The surface we are looking at belongs to a DUF1292 domain-containing protein from Tumebacillus. A nanobody covers a helical face, part hydrophobic and part charged, and the loops and strands beside it, mostly with its CDR3. Nothing here is measured: every structure and every effect on binding is a model's prediction.

The target: MEHHKFRFLKGREYAFFHEDVHLLLIDFERDEKKEIYRIDDQEADGTYILEYPGELYIEQIKEIITAIFFVQVNEEHREGRYAMGAYFTCQRKEYALFYDRENLENTELIFFRAAATGTGDYELSNITDEDEYREVVEHIQERYGHMFA

The starting nanobody: DVQLVESGGGLVQAGGSLRVSCAASGRTFRAYGKGWFRQAPGKEREFVAAIRWSDGSTYYADSVKGRFTISRDSAKNTVYLQMNSLKPEDTAVYYCAASNFSDDEYLSLDAVYFYWGQGTQVTVSS

Numbering runs sequentially along each chain, without an antibody scheme. Every swap is in the binder, and each mutant is built on the current lead and compared with it.

## Mutant 1

R52→N + L109→Q is predicted to compromise affinity. In CDR2, R52 hydrogen-bonds to target H77, but the shorter asparagine finds no steady partner. In CDR3, Q109 trades leucine's packing on target E130 for a hydrogen bond, which apparently does not cover the losses.

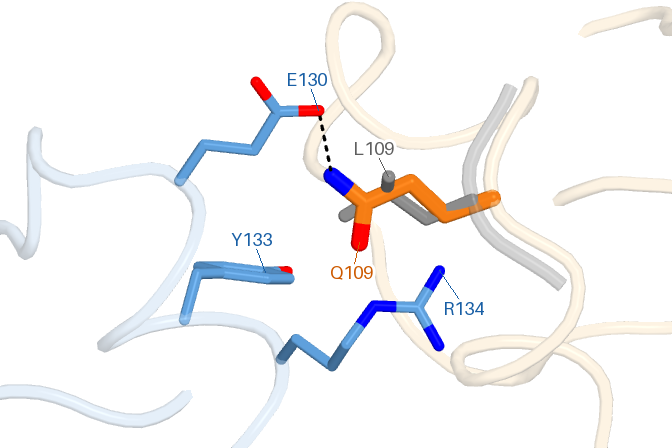
L109→Q near target E130, Y133 and R134, with the old side chain gray, the new one orange and the target's residues blue. These views use one predicted model apiece and draw its polar contacts as dashes; the text counts only contacts that most of the models share.

## Mutant 2

If the binder undergoes S99→T + S108→Y, we expect the complex to form far more readily. Neither CDR3 serine holds the target steadily, nor does T99. Y108, however, lays its ring on target E130 and hydrogen-bonds to it, making it the likelier contributor. Binder Y32 also gains target H77. Both swaps go forward.

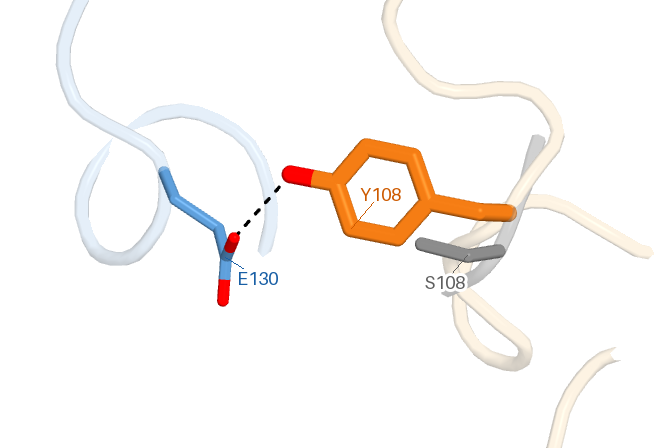
S108→Y beside target E130.

## Mutant 3

Per the model, binding after S102→Y + A111→K moves sharply downward. Binder S102 hydrogen-bonds to target R78 and L109; tyrosine keeps only the backbone pairing with the latter, while packing on target E75, R78 and I110. K111 adds a salt bridge to target E138, but the binder's hold on target H77 goes. Perhaps the extra bulk shifts the loops.

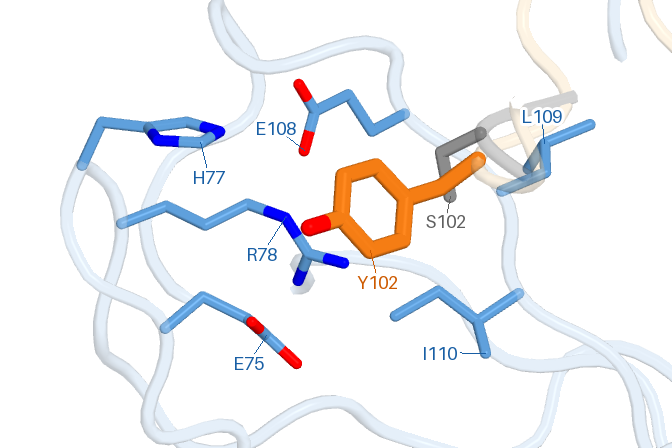
S102→Y among target E75, R78, L109 and I110.

## Mutant 4

L109→K + Y115→W greatly compromises predicted affinity. Lysine adds a salt bridge to target E130, and W115 firms up a faint contact with target A149. But binder Y108 loses that glutamate, and binder D110 ends up near it, like charge against like. The new bridge may be displacing a better arrangement.

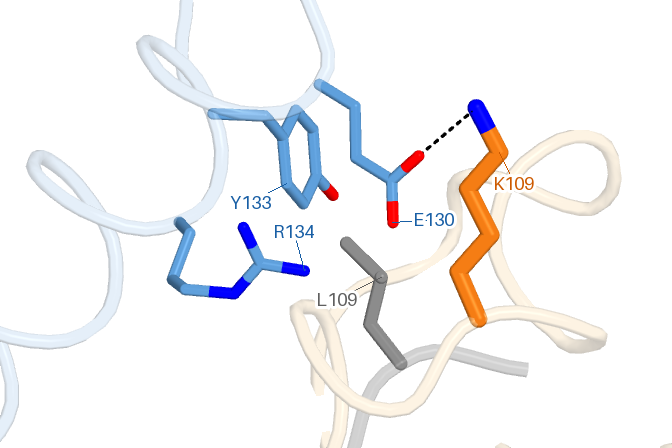
L109→K near target E130, Y133 and R134.

## Mutant 5

With K34→R + Y106→F, the modelled complex forms about as readily. Position 34, in CDR1, has no steady contact either way. F106 gives up tyrosine's hydrogen bonds to the backbone of target I127 and T128 but still packs on target E130 and Y133, suggesting the ring matters more than the hydroxyl. The lead stands.

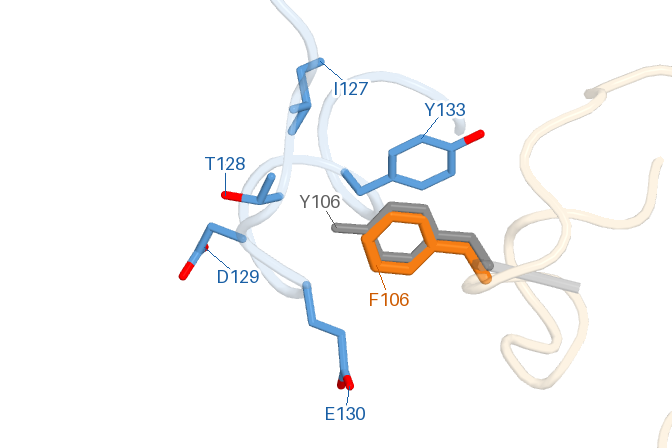
Y106→F beside target I127, T128, E130 and Y133.

## Mutant 6

After D103→I + L109→G + Y115→W, computed binding falls steeply. Isoleucine cannot reproduce aspartate's hydrogen bond to target Y133, glycine has no side chain to rest on target E130, and W115 finds no steady contact. We cannot apportion the damage among the three.

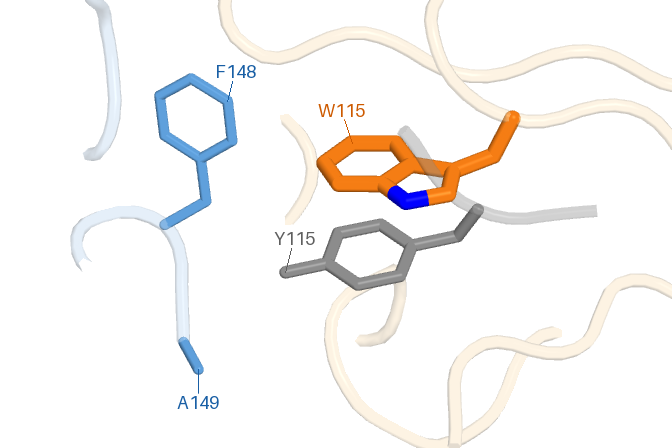
Y115→W near target F148 and A149.

## Mutant 7

L109→A + Y115→F is predicted to weaken affinity severely. Alanine only grazes target E130, where leucine packs. F115 settles on target A149, but binder Y32 and R52 let go of target H77. Losing leucine's bulk is one plausible cause.

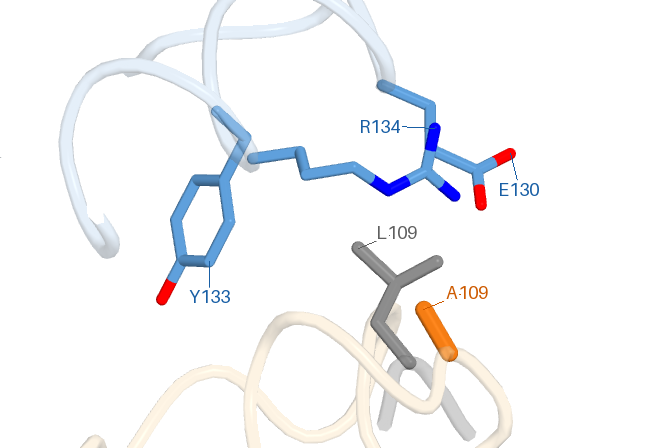
L109→A near target E130, Y133 and R134.

## Mutant 8

Give the binder A31→G + Y32→R, and the complex is expected to form less readily. In CDR1, position 31 stays marginal, while Y32's contacts with target H77 and E108 give way to a brush with target T107. Binder S102 also loses target R78. A flat ring may suit this edge better than a flexible arginine.

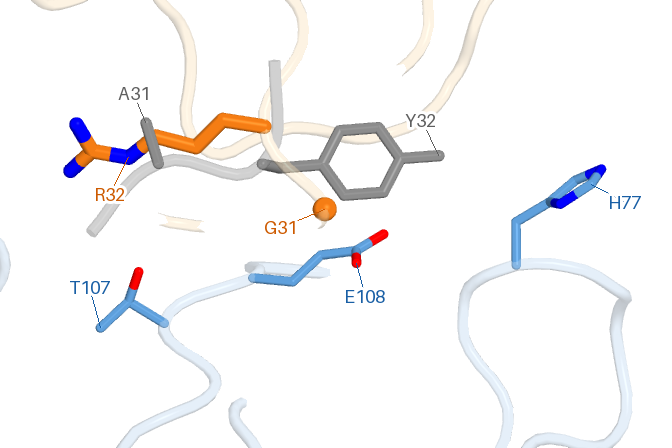
Y32→R + A31→G near target H77, T107 and E108.

## Mutant 9

Per the model, binding after A111→S + Y115→I moves downward. Where alanine packs on target R134 and E138, serine hydrogen-bonds to both. Yet I115 loses even tyrosine's faint contacts, and the binder releases target H77. Exposed hydrogen bonds compete with water, so these may be worth little.

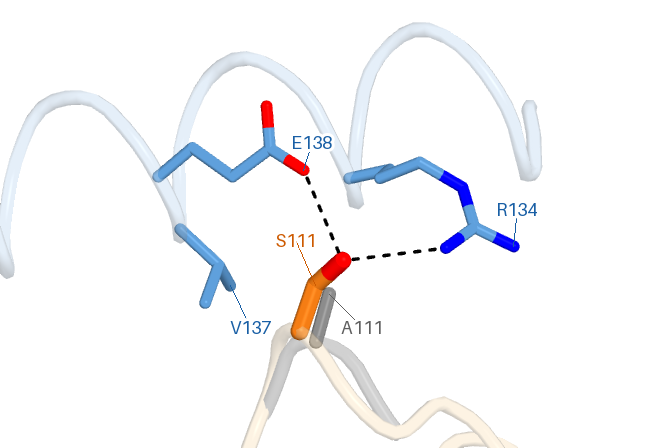
A111→S beside target R134, V137 and E138.

## Mutant 10

A31→L + F114→W leaves predicted affinity about where it is. Position 31 still just brushes target T107. Tryptophan extends phenylalanine's packing on target L109 and Q141 to target I140 and G145, while binder D103 loses its hydrogen bond to target Y133. Gain and loss may cancel, and we keep the current lead.

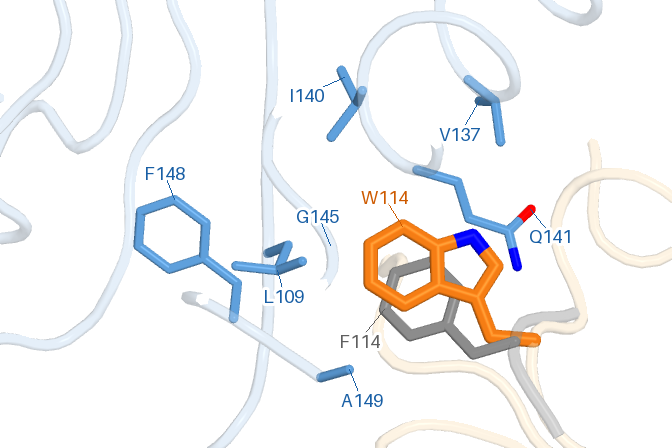
F114→W among target L109, I140, Q141 and G145.

## Mutant 11

If the binder undergoes Y32→L + N100→H + L109→F, the modelled complex forms less readily. Leucine drops Y32's contacts with target H77 and E108. H100 keeps the backbone pairing with target L109 but loses asparagine's hydrogen bond to target F148. F109 adds packing on target Y133, seemingly too little to compensate.

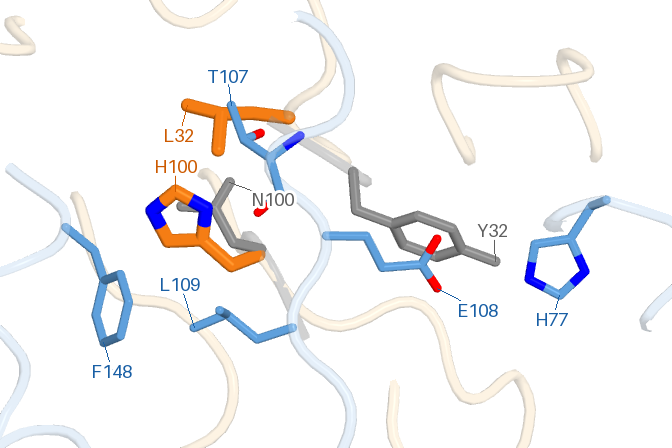
N100→H + Y32→L near target H77, T107, E108, L109 and F148.

## Mutant 12

Following Y106→N + V112→G, computed binding drops a long way. Of tyrosine's contacts, asparagine retains only target Y133, and glycine all but abandons valine's seat on target Y133 and V137. Both swaps strip nonpolar surface from the helical face, a likely reason.

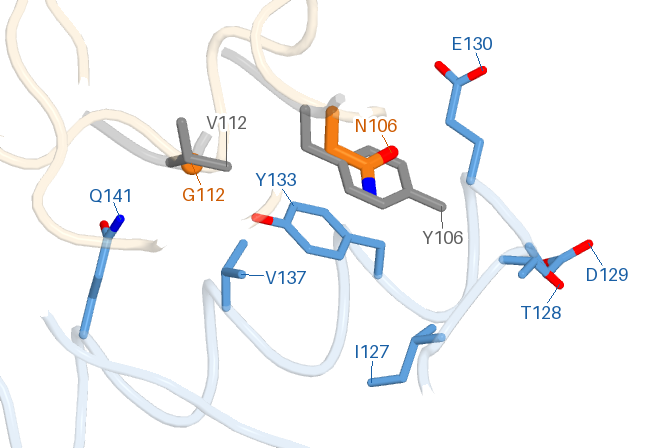
Y106→N + V112→G near target I127, E130, Y133 and V137.

## Mutant 13

N100→L + S102→A + F114→Q boosts predicted affinity. L100 trades side-chain hydrogen bonds for packing on target F148, a natural partner for leucine. A102 gives up target R78, yet both positions keep their backbone pairing with target L109. Q114 leaves that leucine and hydrogen-bonds to target Q141. The hydrogen bonds to target H77 vanish here too, so they look dispensable. All three swaps enter the current lead, sharing the credit.

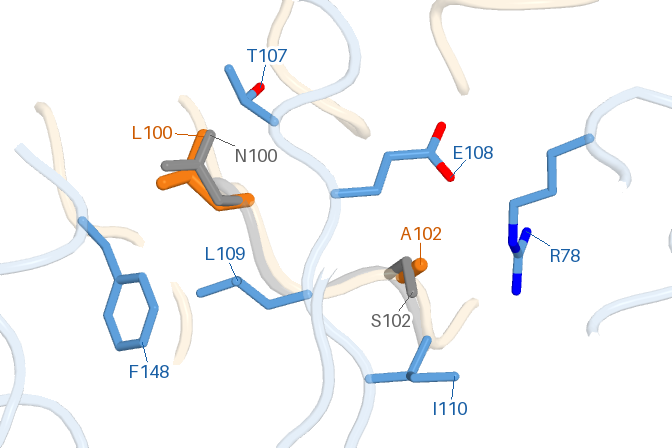
N100→L + S102→A near target R78, E108, L109 and F148.

## Mutant 14

With Y32→L + R52→S + L109→P, the complex is expected to form far less readily. In the lead, binder Y32 rests on target E108, binder L109 on target E130, and R52 grazes target H77. The model cannot place this mutant reliably, so contacts explain nothing, though proline could distort CDR3.

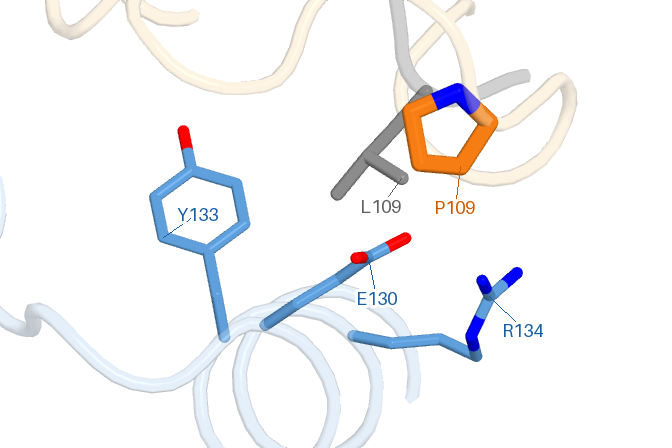
L109→P near target E130, Y133 and R134.

## Mutant 15

Per the model, binding after L100→Y + Y106→T moves steeply downward. Again the binder's position is too uncertain to read contacts. We can only suspect that tyrosine fits leucine's place by target L109 and F148 poorly, or that threonine cannot replace the ring on target E130 and Y133.

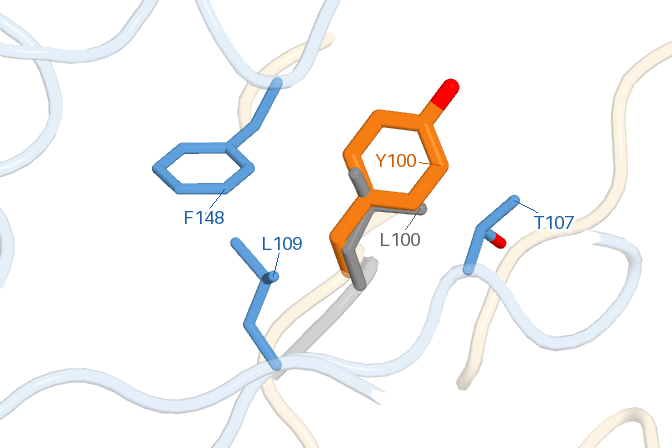
L100→Y near target T107, L109 and F148.

## Mutant 16

A31→K + Y32→T + R52→K compromises predicted affinity. K31 only skims target E108, T32 packs there as tyrosine does, and K52 loses a faint touch on target H77. These small changes hardly explain the result, though binder R30, F101 and D103 also lose contacts.

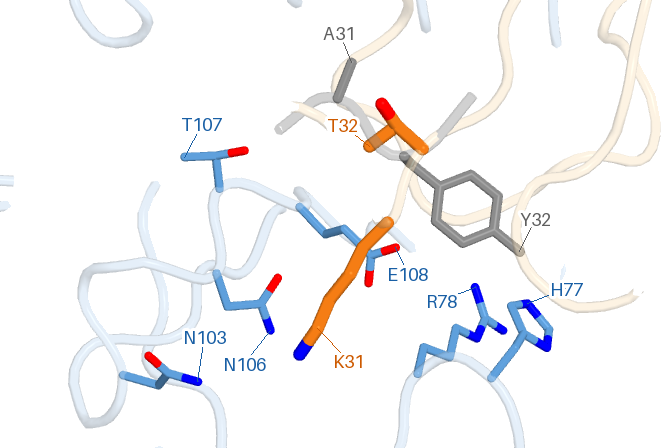
Y32→T + A31→K near target H77, T107 and E108.

## Mutant 17

If the binder undergoes F29→G + E105→R, the modelled complex forms more readily. Position 29 has no steady contact before or after. E105 has none either, but arginine packs on target N126 and hydrogen-bonds to the backbone of target I127. Its positive charge may also suit this acidic neighbourhood, although the swaps are not tested apart. Both go forward.

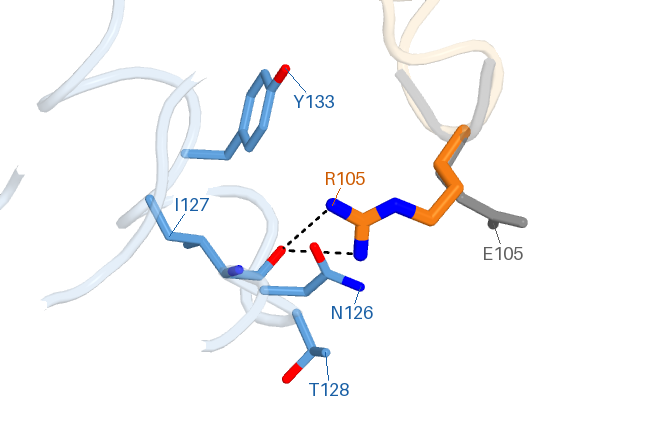
E105→R beside target N126, I127, T128 and Y133.

## What this target wants

The best design carries F29→G + S99→T + N100→L + S102→A + E105→R + S108→Y + F114→Q. It is predicted to bind far better than the start, with a confidently modelled interface.

Its sequence: DVQLVESGGGLVQAGGSLRVSCAASGRTGRAYGKGWFRQAPGKEREFVAAIRWSDGSTYYADSVKGRFTISRDSAKNTVYLQMNSLKPEDTAVYYCAATLFADDRYLYLDAVYQYWGQGTQVTVSS

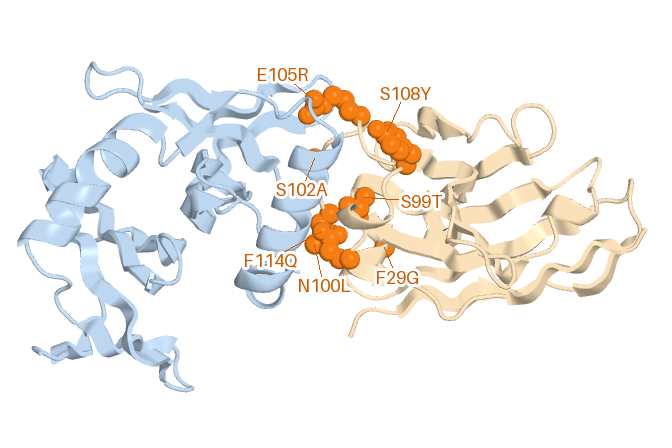
The final complex, target pale blue and binder pale orange, with side chains that differ from the start as orange spheres.

The predictions favor an interface carried by CDR3. Binder F101, never varied, sits on target L109, F111, V137 and I140. It is flanked by leucine at 100 and a small residue at 102, both pairing with the backbone of target L109.

Along the helix, they favor an aromatic at binder 106, tyrosine at 108 and leucine at 109 around target E130, with valine at 112 on target Y133 and V137. Polar contacts complete the picture: binder D103 to target Y133, R105 to the backbone of target I127, D110 to target R134, and Q114 near target Q141. In CDR1, they favor keeping Y32 against target E108.

They disfavor bulk at binder 102, shrinking 106 and 112, and replacing binder L109, though each lesson comes from combined swaps. Above all, the predictions give no reason to chase a new salt bridge or hydrogen bond at the expense of existing packing.